An aspartate in a glycine-rich loop is the landmark of this site on 16S rRNA (guanine(966)-N(2))-methyltransferase RsmD from Actinomycetota. Much of the surrounding surface is loop backbone and small side chains. Every structure and binding outcome here comes from computation, with nothing measured in the lab.

Target sequence: MSRIVAGTLGGRRIRTPAGTTTRPTSDRVREALFARAESLLGGPGGLDGLAVLDLYAGSGAVGLEALSRGAASAVLVESDRQAVAVLHANIALLGVGSRARVLPRRVERVLADTAPAPADLVFADPPYETGATALRHALATGERAGWLAAGAVVVVERSCRDDWEFPAGIALDGERRYGDTSLWYGHVDPSMT

Starting binder, a 63-residue minibinder: MSRSDEEFLARLSAIILEKNSPRIDRIIEAAERGEDPERVRRMASGFLKRFLKWLRTALAKRR

Folding the sequences together gives this model.
């Protein structure tokens, strides 16, 4: 079990997929993630009215937290059948079905399609088996296909032992370490084209 | 600030505003729907802060 940390759904519990080999982002790490993301998006209330893309969504903890904090919508991409079932259950439990959409497909396939709308905040916490090169390629493809809005903030979670580099269209804002993991923050710079 | 800098910023402002028109439209639509004025103000303030930062960064980089 995990919980929504803050916002209109703060304190609500959500289910997590059973038997996962990936460790869920802790409540403390999620709190720090959103404090930094909100700052990069313009300060307090920085998620208000924005579109969120949760790549490798798992239980949806990040995408659903964004909705609680004022995001207008969340697209949650997850290919694992058990995790997709958990996502749907959590969306129903929280009553956010009008603002949450599950894409039960692999991230690489989703991002290769023309985006129906751009996202303002993108989160990626891929399974350990997904290498940095594959993720970087997927993000670059997604940018070309319209998945990243001008000024979109992109947050990537990696092991602290991995180096990470955003693709050329995404400027680095910084890295924050939490035990064995790092969160890497970047943005699509509209002044660069 | 020089006149050349002013012309650069004016041109860059137009580009950034055009690229961000979906975000700006959402703010306008929220106001038109009668959403909470404080929420609309936060949406507008958030964009304005980002906009100004982009201009300052671009100007500093130019110099």
């Amino acid at each position: 079990m995990s919980r929504i940390v803050a916002g209109t759904l703060g304190g609500r519990r959500i289910r997590t997929p059973a038997g996962t080999t990936t460790r869920p982002t802790s409540d403390r790490v999620r709190e720090a993630l959103f404090a930094r993301a909100e700052s990069l998006l313009g300060g307090p209330g920085g998620l208000d009215g924005l579109a969120v893309l949760d790549l490798y969504a798992g239980s949806g903890a990040v995408g659903l937290e964004a909705l609680s904090r004022g995001a207008a919508s969340a697209v949650l991409v997850e290919s694992d059948r058990q995790a997709v079932a958990v996502l749907h259950a959590n969306i129903a439990l929280l009553g956010v079905g009008s603002r949450a959409r599950v894409l039960p497909r692999r991230v690489e396939r989703v991002l290769a399609d023309t985006a129906p709308a751009p996202a303002d905040l993108v989160f990626a916490d891929p399974p350990y088996e997904t290498g940095a090169t594959a993720l970087r390629h997927a993000l670059a493809t997604g940018e070309r296909a319209g998945w990243l809005a001008a000024g979109a903030v992109v947050v990537v979670e990696r092991s602290c032992r991995d180096d990470w580099e955003f693709p050329a269209g995404i400027a680095l804002d910084g890295e924050r370490r939490y035990g064995d993991t790092s969160l890497w923050y970047g943005h699509v710079d509209p002044s660069m084209t | 600030m020089s006149r050349s800098d002013e012309e650069f910023l004016a041109r860059l402002s137009a580009i950034i505003l055009e690229k961000n028109s979906p975000r700006i439209d959402r703010i306008i639509e929220a106001a038109e729907r009668g959403e909470d004025p404080e929420r609309v103000r936060r949406m507008a303030s958030g964009f304005l802060k980002r906009f100004l930062k982009w201009l300052r960064t671009a100007l500093a980089k130019r110099r």

That aspartate, target D48, forms salt bridges with R39 and R42 on the binder's second helix. The first helix runs from the target's C-terminal tail across to target L50 and D120.

### Trial 1: I15K

With I15K in the binder's first helix, predicted affinity rises sharply. Isoleucine has no lasting contact with the target, whereas lysine rests against the terminal residue, target T193, as binder K19 gives up its packing there. A flexible, positive side chain plausibly suits a polar chain end better. This variant becomes the incumbent, the design on which further replacements are made.

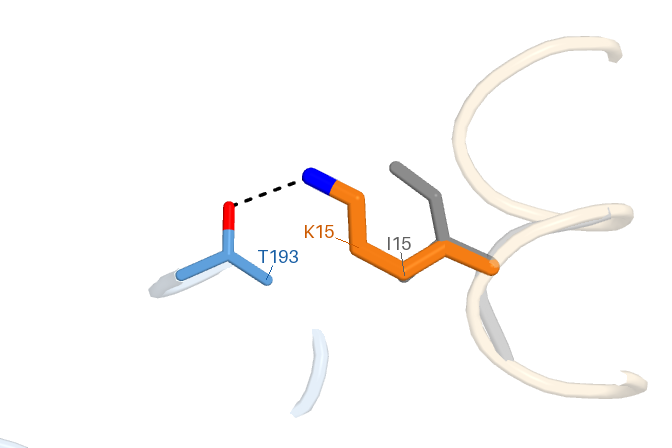
I15K near target T193, with the old binder laid onto the new pose, the old side chain gray, the new one orange and the target blue. Dashes in these pictures mark polar contacts in a single prediction; the text counts only contacts that most of the models share.

### Trial 2: G46N

G46N, in the binder's second helix, comes out ahead in the prediction and is kept. Glycine only grazes target L41. Asparagine lies against target G42 and hydrogen-bonds to the backbone of P44 and G45. Glycine-rich loops leave their backbone accessible, which probably gives the added side chain something to hold.

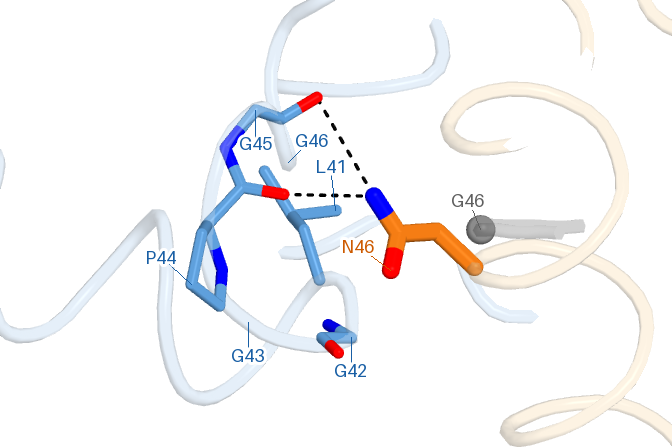
Binder G46N beside target residues L41 through G46.

### Trial 3: M43K

The binder replacement M43K is predicted to be very damaging, so the incumbent stays. Methionine, on the second helix, covers target D48 and G49, while the lysine variant cannot be placed reliably. A positive charge near aspartate looks attractive, but this spot seems to need methionine's nonpolar surface.

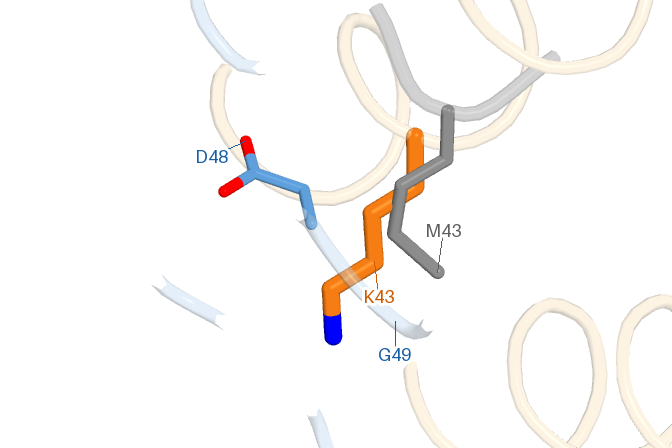
M43K with target D48 and G49.

### Trial 4: K15H

Predicted affinity holds about level with binder K15H. In the incumbent, lysine now hydrogen-bonds to the backbone of target P190; histidine merely brushes P190 and T193. That hydrogen bond therefore appears dispensable, though K15 is retained.

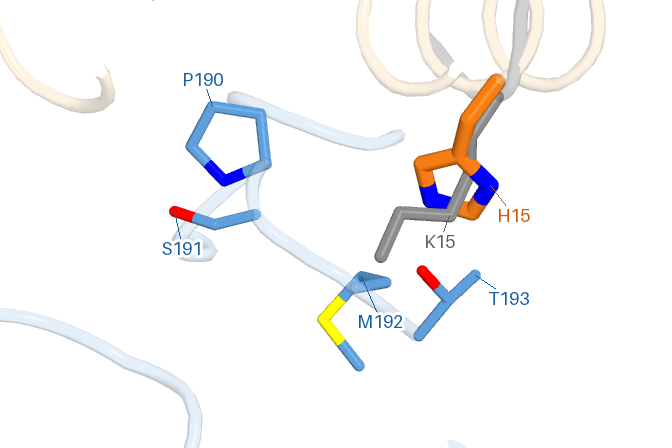
K15H beside target P190, S191, M192 and T193.

### Trial 5: N20H

N20H in the binder's first helix is expected to hurt badly and is dropped. Asparagine hydrogen-bonds to the backbone of target A150, where histidine only makes packing contact. Binder F8, R11 and L12 pick up target M192, but binder I16 loses target P190, R50 its bond to target L40, and W54 its contact with target G151. The bulkier ring may shift the binder out of its seat.

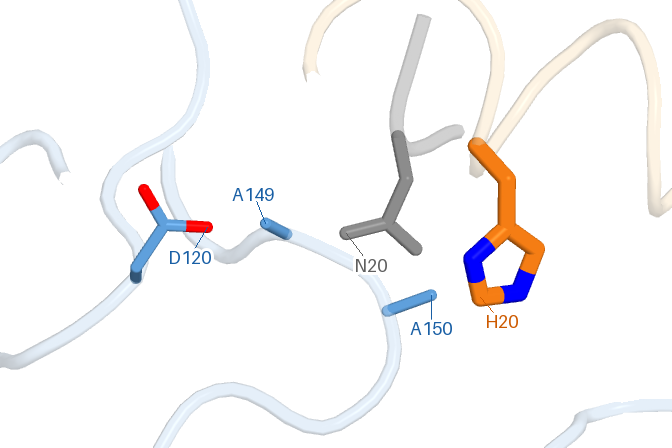
N20H among target D120, A149 and A150.

### Trial 6: N46L

Binder N46L is predicted to be tolerated, with no real gain, and N46 stays. Leucine keeps the contact with target G42 but loses the backbone hydrogen bonds to P44 and G45. This suggests that asparagine's advantage over glycine owes much to filling space against the loop.

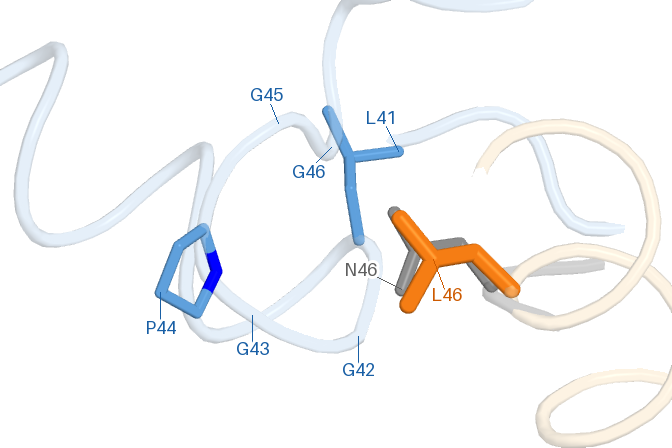
Binder N46L alongside target L41 through G46.

### Trial 7: I16R and N20S

Together, binder I16R and N20S come out far behind in the prediction, and neither is kept. The incumbent sets I16 against target P190 and bonds N20 to the backbone of target A150; the variant has no trustworthy bound arrangement. Charge on a nonpolar patch could be responsible, as could a serine too short to reach, but the trial cannot separate them.

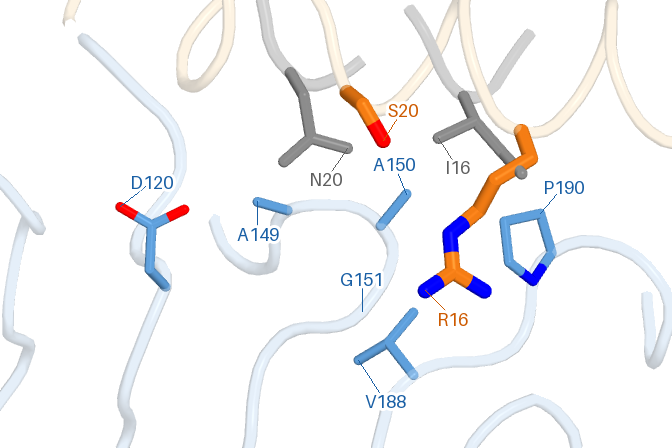
I16R and N20S with nearby target residues, including A150, G151 and P190.

### Trial 8: I16Y and R50L

Pairing I16Y with R50L in the binder leaves predicted affinity essentially unchanged. Tyrosine meets target A150 and G151 in place of P190. Leucine still touches target L41 but lacks arginine's hydrogen bonds to the L40 and G151 backbone.

Elsewhere, binder K15 settles against target P190, binder K49 reaches target G42, and binder W54 trades target G151 for a hydrogen bond to D189. Gains and losses may cancel, and the incumbent stands.

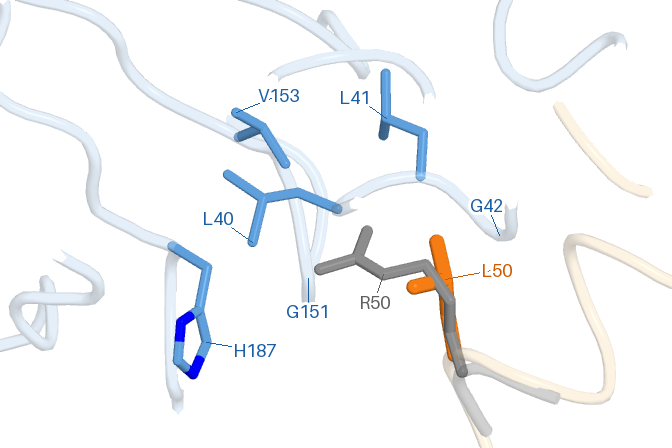
R50L with nearby target residues, including L40, L41 and G151.

### Trial 9: M43D

Predicted affinity falls steeply with binder M43D, which is discarded. Methionine's fit over target D48 and G49 gives way to a complex too uncertain to interpret. Repulsion from D48 is plausible, but since lysine also fares badly, the simpler inference is that this position disfavors charge of either sign.

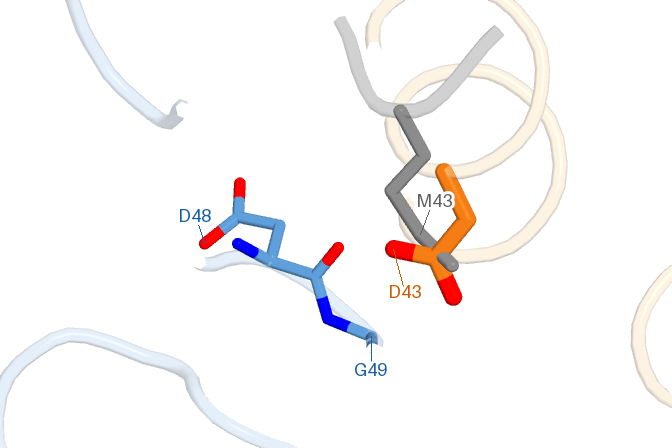
M43D next to target D48 and G49.

### Trial 10: R23Q and N46H

The binder carrying R23Q and N46H is predicted to bind better and becomes the incumbent. Glutamine keeps arginine's contact with target L50 but leaves D120. Histidine lies along target G42 and G43, hydrogen-bonding to the backbone of G42 and P44, where asparagine uses P44 and G45.

Binder I16 and N20 also gain packing against target A150, and binder K19 forms a salt bridge with target E143. Both helices may be seated more snugly, though neither replacement can take the credit alone.

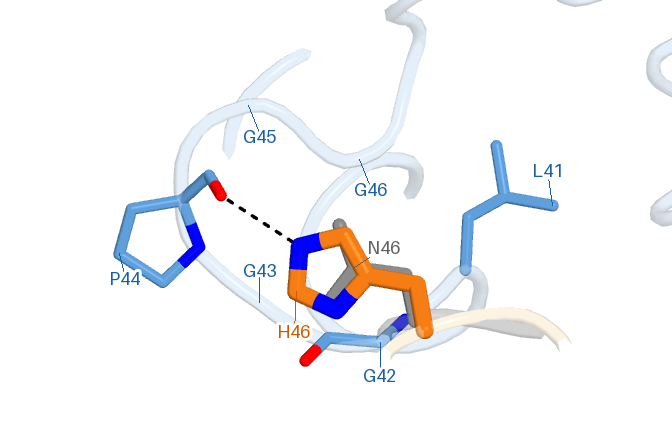
Binder N46H against target L41 through G46.

### Trial 11: K15Y

Binder K15Y is expected to make little difference, so lysine remains. Lysine's hydrogen bond, now to the backbone of target T193, is exchanged for tyrosine leaning on that residue, and binder K19 loses its bridge to target E143. As with histidine, the tail seems to accept another sizeable side chain bearing a polar group.

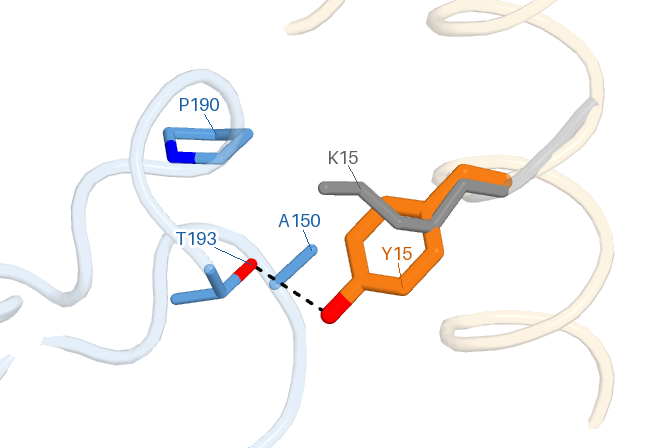
K15Y near target A150, P190 and T193.

### Trial 12: I16L

With I16L, the binder is predicted to bind much worse, and isoleucine is retained. Isoleucine spans target A150 and P190, but leucine touches only P190. Also lost are binder K19's bridge to target E143, N20's packing against target A150 and R50's bond to target L40. Simply moving a side chain's branch point apparently disturbs the fit of both helices.

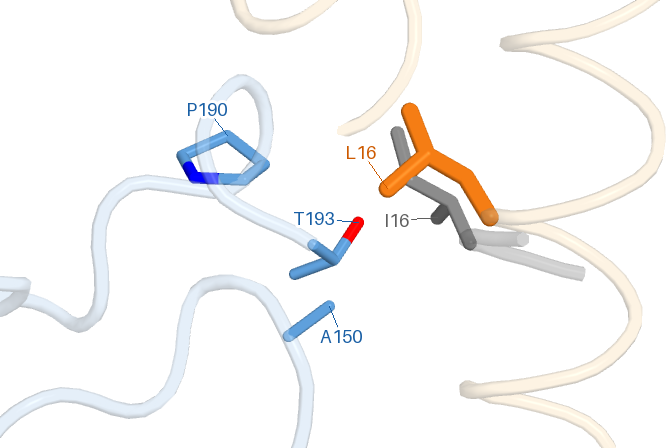
I16L with target A150, P190 and T193.

### Trial 13: L12Y and K61Y

Combining binder L12Y and K61Y is predicted to be severely damaging; both are set aside. Position 12 touches target S191 either way, but tyrosine at 61 gives up lysine's salt bridge to target D189 and finds no stable partner.

Binder K15 and H46 gain contacts with target S191 and G45, respectively. However, binder I16 loses target A150, N20 its hydrogen bond there, and K19 its bridge to target E143. The missing charge at 61 is a reasonable suspect, though it is not isolated.

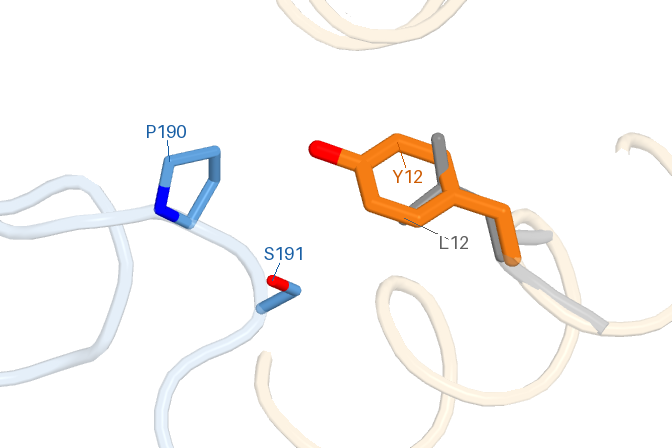
L12Y near target P190 and S191, with the old binder laid onto the new pose.

### Trial 14: Q23V and K61Y

Binder Q23V with K61Y lands far behind in the prediction, leaving the incumbent in place. Valine preserves the contact with target L50, while the bridge to target D189 disappears again. Binder N20 also loses packing against target A150, and R50 its bond to target L40. Suspicion of the shared K61Y grows, but its partner could contribute in each case.

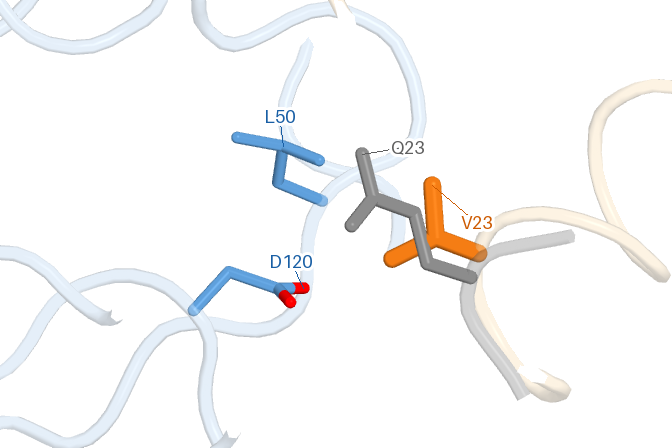
Q23V beside target L50 and D120.

### Trial 15: R50D

R50D in the binder's second helix is expected to hurt greatly and is not adopted. Arginine lies against target L41 and hydrogen-bonds to the backbone of L40 and G151; with aspartate, no dependable placement emerges. Since leucine is tolerated here alongside I16Y, the trouble may be a short, negative side chain facing carbonyls and nonpolar surface, more than the absence of arginine.

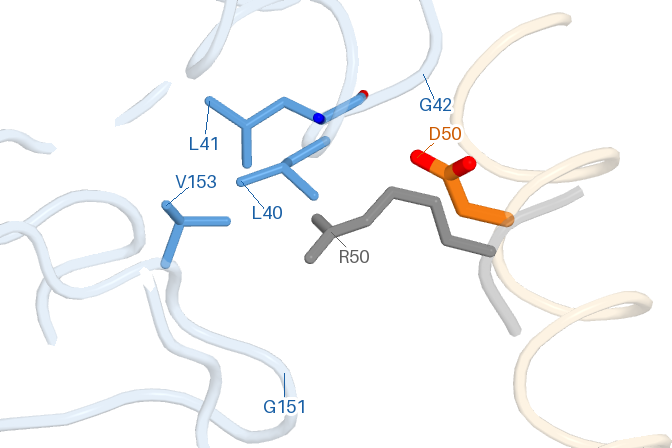
R50D near target L40, L41, G42, G151 and V153, with the variant laid onto the earlier design's pose.

### The resulting design

The best design overall is that of trial 10, carrying I15K, R23Q and G46H relative to the start. It is predicted to bind far better than the starting binder, with a confidently modelled interface.

Final sequence: MSRSDEEFLARLSAKILEKNSPQIDRIIEAAERGEDPERVRRMASHFLKRFLKWLRTALAKRR

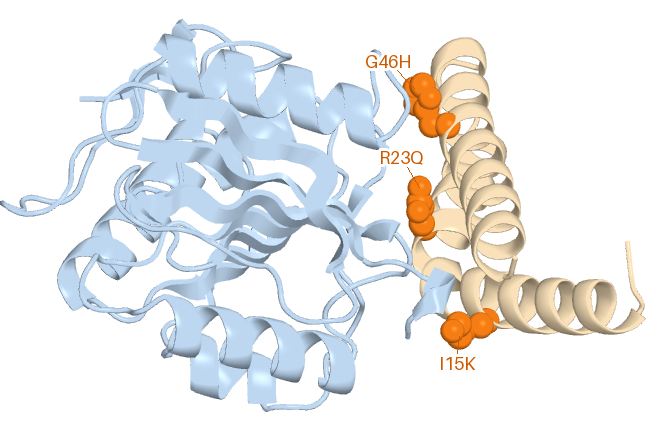
The whole final complex, with the target pale blue, the binder pale orange and side chains that differ from the start as orange spheres.

On the binder's first helix, the predictions favor a close fit around target A150 and P190, with isoleucine at 16 and a compact, backbone-bonding asparagine at 20. Position 15 is more permissive: lysine outdoes isoleucine, and histidine or tyrosine does about as well as lysine. Binder K19 and R26 supply positive partners for target E143 and D120.

On the second helix, the favored design meets target D48 with R39, R42 and an uncharged M43. Binder position 46 benefits from a side chain that reaches the glycine-rich loop, with histidine doing best when paired with Q23. Binder R50 bonds to target backbone, W54 covers target G151 and P190, and K61 pairs with target D189.

In the binder, the predictions argue against charge at 43, aspartate at 50, histidine at 20 and even the conservative leucine at 16. They also disfavor I16R with N20S and, on evidence from paired replacements only, tyrosine in place of K61.